# Nanobody Edits Against the Copper Chaperone CopZ

The target is the copper chaperone CopZ from an unclassified *Sarcina*.

Target sequence: MYKVLLKIDGMSCSMCEAHMNDTIRSRYSVNKLKSSFKKGTTEFLVQEAPSEEDLRALIDPTGYRLISCSVEKEGNEEKPRASLFGFLKR

Starting nanobody: EVQLVESGGGLVQAGGSLGLSCSASGLTVSKREMGWYRQAPGKQREFVARILSSGIINYADTVKGRFTISRDNAKNTVYLQMNSLKPEDTAVYYCSSFSIGSGYYWGQGTLVTVSS

The predicted pose of the binder on its target:
């Protein structure tokens, strides 16, 4: 799994958050999708790392602006939330 | 005053086709994002399709290749052609309009029932 964090300009209210979420879902199958107009961010989990080019092509036509994209591989990342299953499986 | 009025819903057999229309007043469909959402009983409203003012179209993954959104600017109307319908497509379908400045407008919805 990959964790994607987008910095987005142009979201000004909660309706923009819902609109951005729908934009992401129109292209990607994602988990834990959350957009915040107050933080100017959208974050989600996805199986395959998206390219920044693909994200810009998806987002820029909506009237929002993609400022930056950060993608990290998230294999067993739930460990910090102390999910009891800190017990390893390799 | 903005009004979006859906029509064309009904009962259809699985594998069949149905065309929906959304007549708009109080806004111009070519100047706004227009779209379709649906809500099945007991579920949240979900995105189906949209056409941006630029003409760029997006679809939910579950309907790609089966549904087509279009608009007729002269009639101020948006359409959703639904082909290869499945029972899972059963829902109330809502026409929508979105802009960053004003948010969403919604129609009253039209019921589509797909029987197996």
């Amino acid at each position: 799994m990959y964790k994607v964090l987008l910095k987005i300009d142009g979201m000004s209210c909660s309706m923009c958050e819902a609109h951005m979420n729908d934009t992401i879902r129109s292209r990607y199958s994602v988990n834990k999708l959350k957009s915040s107009f107050k933080k100017g961010t959208t974050e989600f989990l996805v199986q395959e790392a998206p390219s920044e080019e693909d994200l810009r092509a998806l987002i820029d036509p909506t009237g929002y602006r993609l400022i930056s994209c950060s993608v990290e591989k998230e294999g067993n990342e739930e460990k910090p939330r102390a999910s009891l299953f800190g017990f390893l499986k390799r | 005053e903005v009004q979006l009025v859906e029509s064309g819903g009904g009962l259809v057999q699985a594998g069949g086709s149905l065309g929906l229309s959304c007549s708009a007043s109080g806004l111009t469909v070519s100047k706004r994002e227009m779209g379709w959402y649906r809500q099945a009983p007991g579920k949240q409203r979900e995105f189906v399709a949209r056409i941006l003012s630029s003409g760029i179209i997006n679809y939910a993954d579950t309907v790609k290749g089966r549904f087509t959104i279009s608009r007729d600017n002269a009639k101020n109307t948006v359409y959703l052609q639904m082909n290869s319908l499945k029972p899972e497509d059963t829902a109330v379908y809502y026409c929508s309009s979105f802009s960053i400045g004003s948010g969403y407008y919604w129609g009253q919805g039209t019921l589509v029932t797909v029987s197996s």

Every structure and every outcome described here is computed; none of the binding has been measured in the laboratory.

## F98R with I100V

Both edits fall in CDR3 of the binder, whose residues are counted sequentially along the chain. Once F98R and I100V are made, the binder is predicted to grip the target far more loosely than the starting design, which is the first reference. In that reference, binder Phe98 rests against target Met15, Cys16 and His19, while binder Ile100 lies against target Gly63 and Tyr64. With Arg98 and Val100, the model no longer settles on a trustworthy placement. A likely reason is that a charged arginine is a poor substitute for an aromatic ring in a largely nonpolar contact, though the smaller Val100 may contribute. The reference stays as it is.

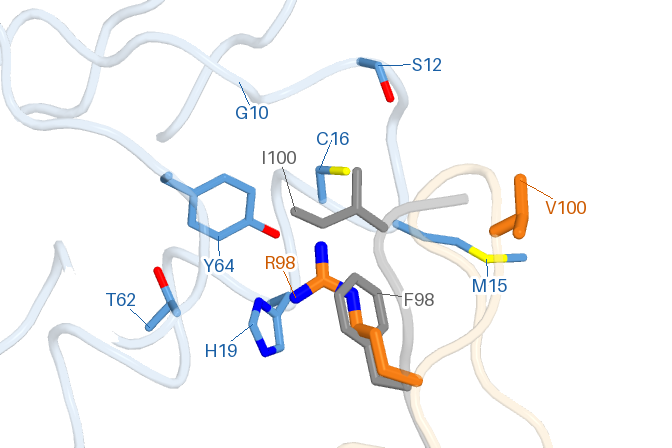
Close-up of F98R and I100V, with the variant laid onto the earlier design's pose: old side chains are gray, new ones orange, and target residues, including Met15, Cys16, His19 and Tyr64, blue. The close-ups each come from a single predicted structure, whose polar contacts are dashed; the text follows the consensus of the predictions, so the two can differ.

## F98M with I100V

The same two CDR3 positions change again, now to Met98 and Val100. The effect of F98M and I100V on predicted binding is strongly negative. Phe98 again gives up its place against target Met15, Cys16 and His19, and Ile100 its place against target Gly63 and Tyr64; no dependable pose replaces them. Methionine is nonpolar, so greasiness alone does not appear to be enough here. It lacks the ring of phenylalanine, which may matter, but I100V is present as well and the two effects cannot be separated. The starting design remains the reference.

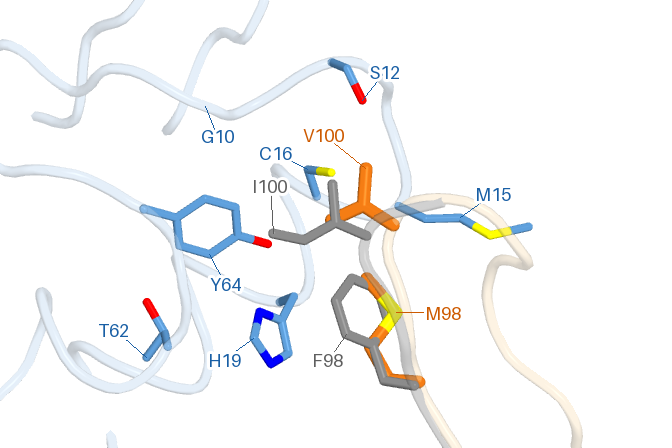
Close-up of F98M and I100V, laid onto the earlier design's pose, with target Met15, Cys16, His19 and Tyr64 among the residues drawn.

## L52Y with N58D

These edits are both in CDR2. Binding-wise, the L52Y and N58D variant is predicted to be improved. Binder Leu52 touches target Pro61; Tyr52 keeps that contact and adds target Thr62. Binder Asn58 lies against target Ser26, whereas Asp58 forms a salt bridge with target Arg27, a natural pairing of opposite charges. Nearby, binder Arg50 exchanges its hydrogen bonds to target His19 and Thr23 for one to target Ser26, and the hydrogen bond to target Asp22 passes from binder Tyr37 to binder Tyr104. The new contacts plausibly account for the gain, but the variant does not show how much each edit contributes. Both are carried forward, and this design becomes the reference.

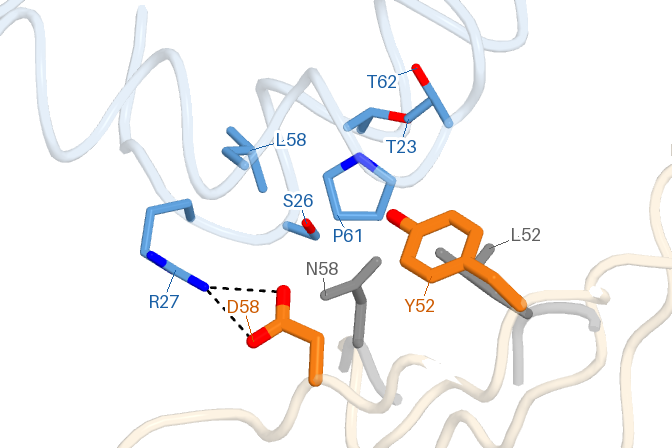
Close-up of L52Y and N58D, with target Ser26, Arg27, Pro61 and Thr62 among the residues drawn.

## F98A

This single edit returns to CDR3. For binding to the target, F98A is predicted to be severely harmful. In the reference, Phe98 lies against target Met15 and His19. Alanine keeps only a small stub of that side chain, and the model finds no reliable pose. Because nothing else changes, the predicted loss can be assigned to this position: the bulk of the phenylalanine, its ring included, seems to be needed. The reference keeps Phe98.

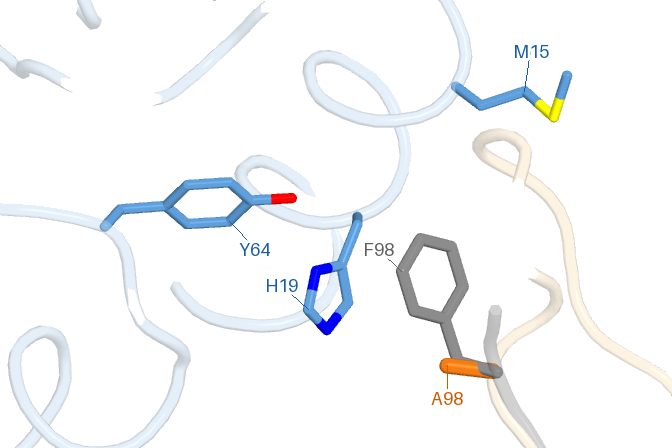
Close-up of F98A, laid onto the earlier design's pose, with target Met15, His19 and Tyr64 drawn.

## R32Y

Binder position 32 is in CDR1. Predicted binding improves over the reference once R32Y is made. Neither the old Arg32 nor the new Tyr32 has a steady contact with the target, so the listed contacts do not explain the gain. The edit replaces a positive charge with a neutral aromatic side chain, but nothing in the interface shows why that should help. R32Y is carried forward, and the design that contains it is the new reference.

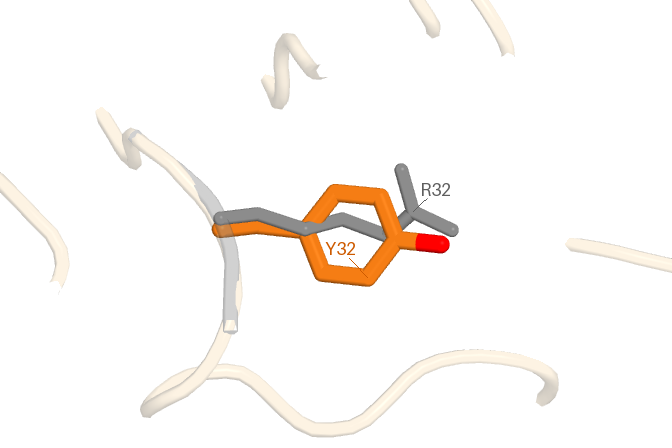
Close-up of R32Y; no target residue is close enough to be drawn.

## F98Q with I100V

Here CDR3 receives Gln98 and Val100 together. With F98Q and I100V in place, the binder is predicted to hold the target much more loosely than the reference does. Phe98 now lies against target His19, and Ile100 against target Cys16 and Tyr64. Neither contact can be relied on in the variant, which has no well-defined pose. Glutamine is polar and has no ring, so it probably cannot replace the phenylalanine surface, although the share due to I100V remains unknown. Neither edit is kept.

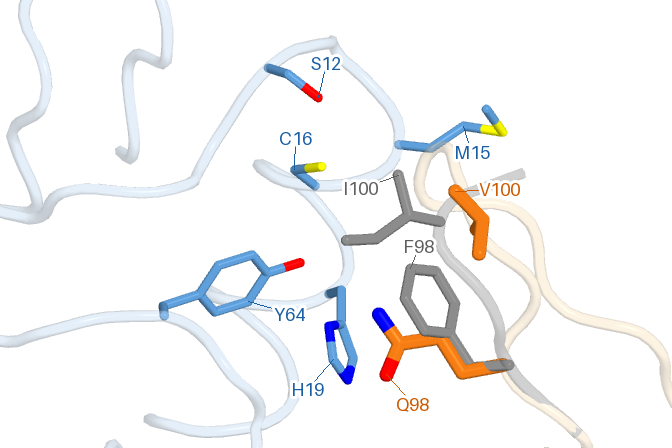
Close-up of F98Q and I100V, laid onto the earlier design's pose, with target Met15, Cys16, His19 and Tyr64 among the residues drawn.

## F98L with S102T

Leu98 and Thr102 are both CDR3 edits. The effect of F98L and S102T on predicted binding is negative, and the drop is large. In the reference, Phe98 sits against target His19, while Ser102 makes only slight contact with target Met15. The model cannot place the variant with confidence. Leucine is nonpolar but not aromatic, so the result is consistent with a need for the ring at position 98. S102T could also be involved, since it adds bulk close to the target. The reference is unchanged.

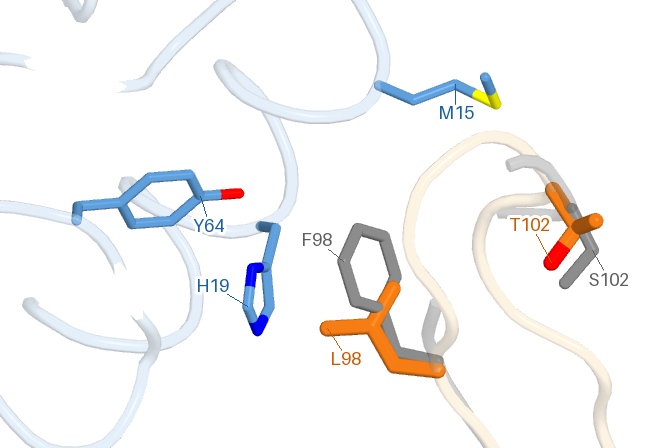
Close-up of F98L and S102T, laid onto the earlier design's pose, with target Met15, His19 and Tyr64 drawn.

## E33I with R50K

This pair joins a CDR1 edit, E33I, to a CDR2 edit, R50K. Binding-wise, the variant is predicted to be badly impaired. Binder Glu33 both hydrogen-bonds to target His19 and lies against it, and binder Arg50 hydrogen-bonds to target Ser26. Neither interaction survives in a pose that can be trusted. Isoleucine cannot form a side-chain hydrogen bond, which probably accounts for part of the loss. Lysine preserves the positive charge of arginine, yet that does not rescue the pair. Glu33 and Arg50 both stay in the reference.

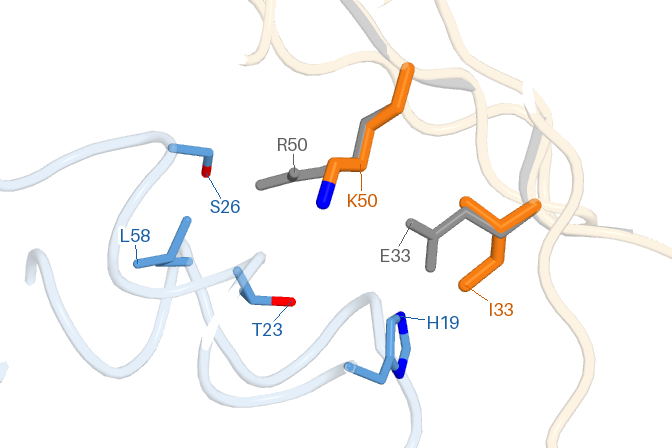
Close-up of E33I and R50K, laid onto the earlier design's pose, with target His19, Thr23, Ser26 and Leu58 drawn.

## S102G with Y104I

Both edits are in CDR3. For binding to the target, S102G and Y104I together are predicted to be strongly harmful. Binder Tyr104 rests against target His19 and hydrogen-bonds to target Asp22; Ser102 only grazes target Met15. In the variant, no firm pose emerges. Isoleucine can offer nonpolar surface but neither a ring nor a hydroxyl group, so losing the tyrosine is the likelier cause, though S102G is not tested separately. The reference retains Ser102 and Tyr104.

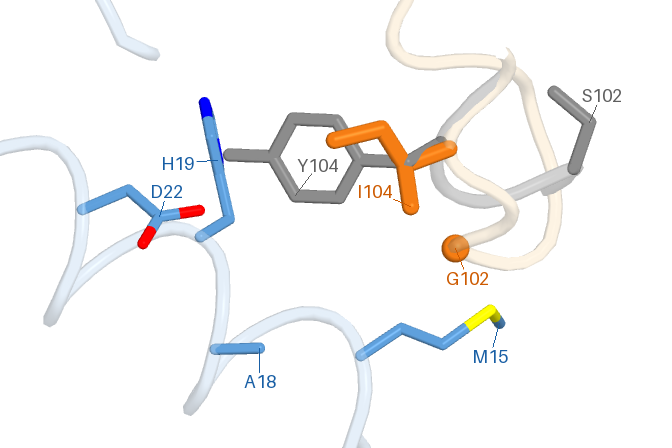
Close-up of S102G and Y104I, laid onto the earlier design's pose, with target Met15, Ala18, His19 and Asp22 drawn.

## Y52S

This single CDR2 edit acts on a residue introduced earlier. Predicted binding deteriorates sharply versus the reference when Y52S is made. Tyr52 covers target Pro61 and Thr62, and with Ser52 the pose becomes unreliable. Serine is small and polar, so it probably leaves much of that surface uncovered. As the only change, Y52S isolates the effect: in this reference, position 52 needs more than a short polar side chain. Tyr52 is retained.

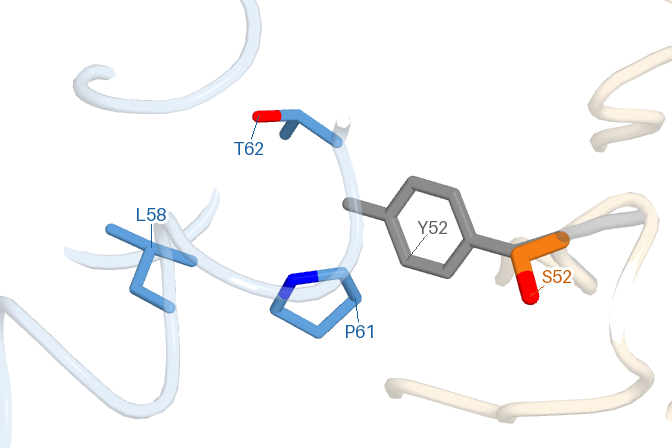
Close-up of Y52S, laid onto the earlier design's pose, with target Leu58, Pro61 and Thr62 drawn.

## Y52S with D58N

Ser52 appears again, now alongside Asn58, the residue the starting design has at that position. Once Y52S and D58N are made, the binder is predicted to grip the target far more loosely than the reference does. The contacts at stake are those of binder Tyr52 with target Pro61 and Thr62, and the salt bridge from binder Asp58 to target Arg27. Asparagine has no charge, so it cannot form that salt bridge. However, Y52S is already very damaging alone, so this variant says little about D58N itself. Both edits are dropped.

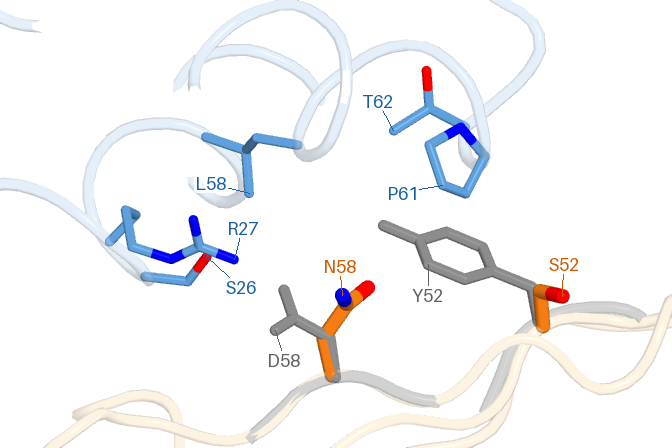
Close-up of Y52S and D58N, laid onto the earlier design's pose, with target Ser26, Arg27, Pro61 and Thr62 among the residues drawn.

## Y52L with I56E

Two CDR2 positions change, to Leu52 and Glu56. The effect of Y52L and I56E on predicted binding is strongly negative. In the reference, Tyr52 contacts target Pro61 and Thr62, and Ile56 also lies against Pro61. The variant has no pose worth relying on. A charged glutamate is an unlikely partner for the nonpolar proline, which may explain some of the loss. Leu52 is the starting residue, but it now sits in a different background, and its share cannot be separated. The reference is unchanged.

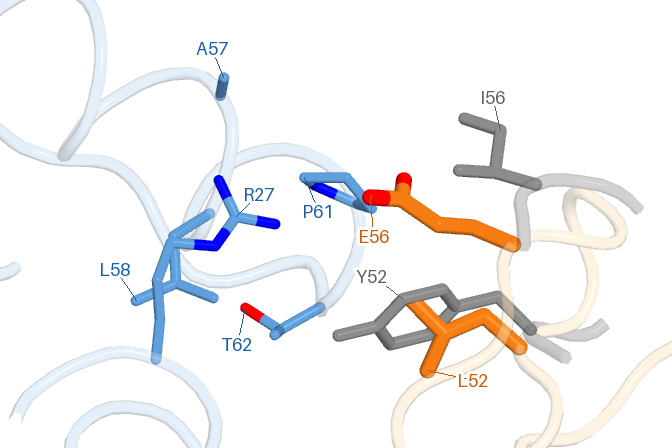
Close-up of Y52L and I56E, with target Arg27, Leu58, Pro61 and Thr62 among the residues drawn.

## E33S with R50H

CDR1 position 33 and CDR2 position 50 change together again, this time to serine and histidine. Binding-wise, the E33S and R50H variant is predicted to be heavily impaired. The reference relies on Glu33 for its contact and hydrogen bond with target His19, and on Arg50 for a hydrogen bond to target Ser26. The variant yields no settled pose. Both replacements are polar, so polarity alone seems insufficient; the shorter side chains may be less able to span the same distance. The two effects remain entangled, and neither edit is kept.

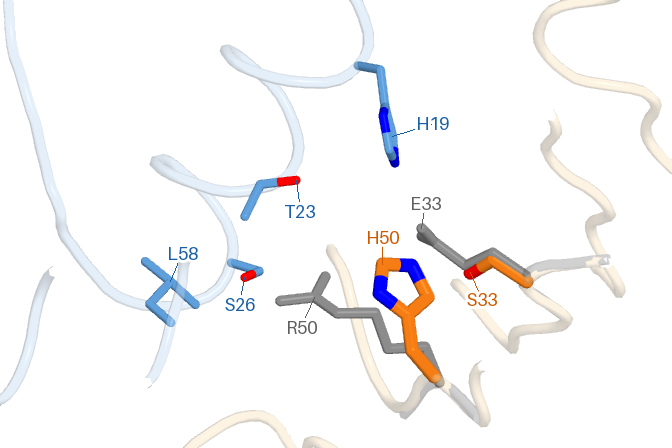
Close-up of E33S and R50H, laid onto the earlier design's pose, with target His19, Thr23, Ser26 and Leu58 drawn.

## G103I

Gly103 is in CDR3, between Ser102 and Tyr104. For binding to the target, G103I is predicted to be severely harmful. The glycine makes only a faint contact with target Met15, so little direct contact is at risk, yet the variant loses its dependable pose. Isoleucine is much larger than glycine, and the added bulk probably does not fit here. This is a single edit, so the predicted loss belongs to it. Gly103 stays.

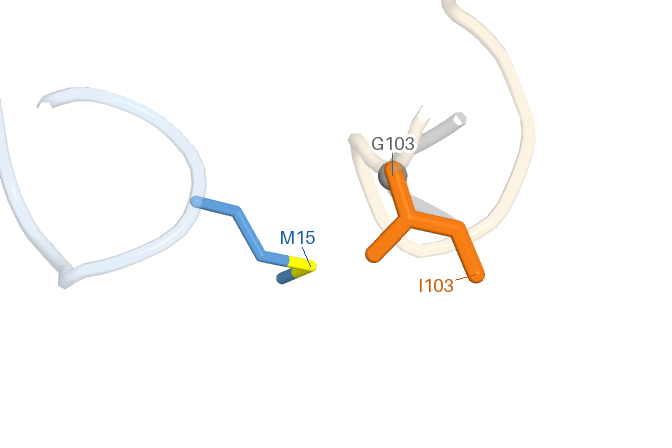
Close-up of G103I, laid onto the earlier design's pose, with target Met15 drawn.

## M34N with S102P

This variant combines a CDR1 edit, M34N, with a CDR3 edit, S102P. Predicted binding improves over the reference. Neither Met34 nor Asn34 touches the target steadily, and Pro102 makes the same slight contact with target Met15 as Ser102 did. The visible gains are elsewhere in CDR3: binder Phe98 now also reaches target Cys16 and Tyr64, and binder Tyr104 reaches target Ala18. Proline is more rigid than serine and may help to hold the loop, but M34N could equally matter. Both edits are carried forward into a new reference.

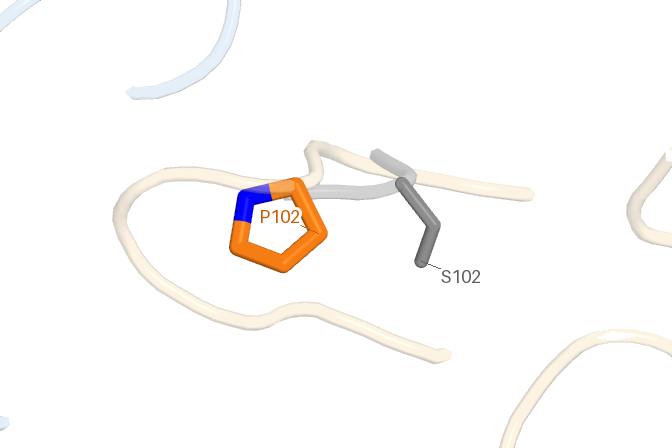
Close-up of S102P; no target residue is close enough to be drawn.

## K31T with Y32R

Both edits are in CDR1, and Y32R restores the arginine of the starting design. With K31T and Y32R in place, the binder is predicted to grip the target about as tightly as the reference does. None of the side chains, old or new, has a steady target contact, which fits a result so close to even. Arg32 is no clear handicap in this combination, although replacing it was favorable earlier; K31T may offset its effect, or the background may matter. The reference keeps Lys31 and Tyr32.

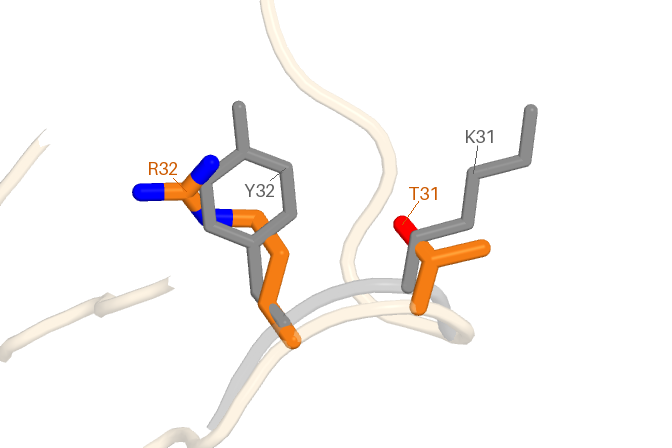
Close-up of K31T and Y32R; no target residue is close enough to be drawn.

## I56V with Y104K

One edit is in CDR2 and the other in CDR3. The effect of I56V and Y104K on predicted binding is strongly negative. Ile56 only brushes target Pro61, but Tyr104 lies against target Met15, Ala18, His19 and Asp22 and hydrogen-bonds to Asp22. No convincing pose remains. Lysine could in principle attract the negative charge of Asp22, but it lacks an aromatic surface for the other neighbors, which is a plausible reason for the loss. I56V is a milder change, though not one tested alone. The reference stands.

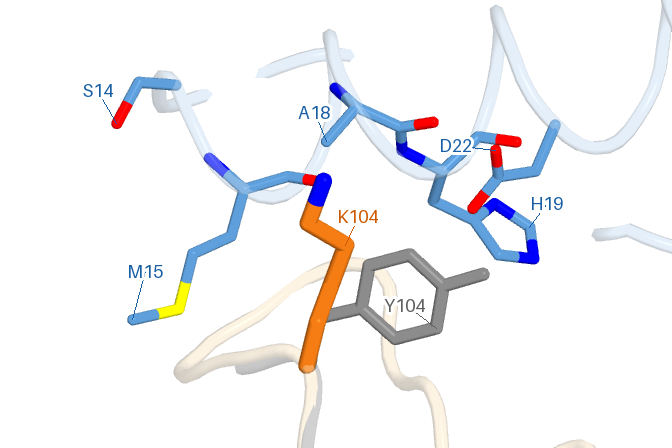
Close-up of Y104K, laid onto the earlier design's pose, with target Met15, Ala18, His19 and Asp22 among the residues drawn.

## Y52L with I56L

Both CDR2 positions become leucine. Binding-wise, the Y52L and I56L variant is predicted to be greatly impaired. Tyr52 touches target Pro61 and Thr62, while Ile56 makes a marginal contact with Pro61. The model offers no confident arrangement for the variant. Leucine is nonpolar but has no ring, so it may not replace what Tyr52 provides in this background; the part played by I56L is unresolved. Neither edit is adopted.

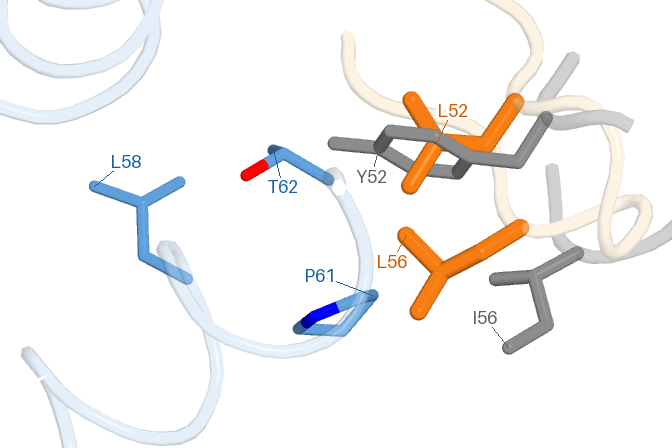
Close-up of Y52L and I56L, with target Leu58, Pro61 and Thr62 drawn.

## The Best Design

The best design is the M34N and S102P variant, which also carries L52Y, N58D and R32Y. It is predicted to bind far better than the starting nanobody, and its modelled interface is confident.

Final nanobody: EVQLVESGGGLVQAGGSLGLSCSASGLTVSKYENGWYRQAPGKQREFVARIYSSGIIDYADTVKGRFTISRDNAKNTVYLQMNSLKPEDTAVYYCSSFSIGPGYYWGQGTLVTVSS

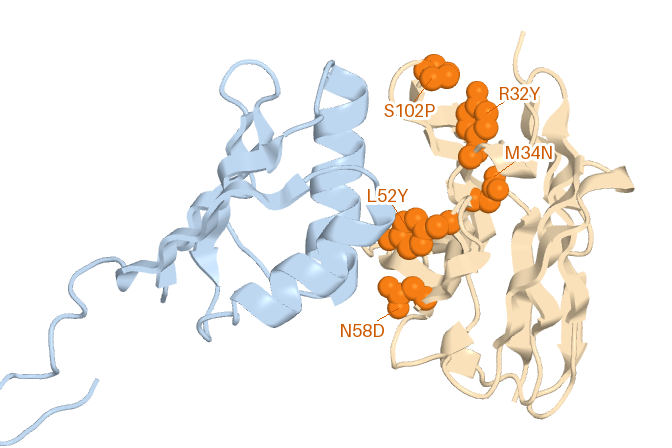
The whole final complex, with the target pale blue, the binder pale orange, and the side chains that differ from the start shown as orange spheres.

## What This Target Wants from a Binder

The predictions favor an aromatic anchor at binder position 98, set against target Cys16, His19 and Tyr64. Alanine fails there alone, and arginine, methionine, glutamine and leucine all fail in pairs. Tyrosine is favored at position 104, where it combines a broad contact with target Met15, Ala18 and His19 with a hydrogen bond to Asp22; isoleucine and lysine fail there, each beside another edit.

In CDR2, tyrosine at position 52 suits target Pro61 and Thr62. Serine is clearly unfavorable, while leucine serves in the starting design but not in the later pairs. Aspartate at position 58 offers a charge partner for target Arg27, though its own contribution is never isolated. Ile56 is best left alone, with the caution that its replacements are only seen beside other edits.

Glu33, facing target His19, and Arg50, facing target Ser26, appear to work as polar contacts. They are only changed together, so their separate importance is open. Position 103 favors glycine, and bulk there is best avoided. Proline at position 102 is acceptable and perhaps helpful. Positions 31, 32 and 34 lie away from steady contact; changes there can be tolerated or even accompany gains, for reasons the contacts do not reveal.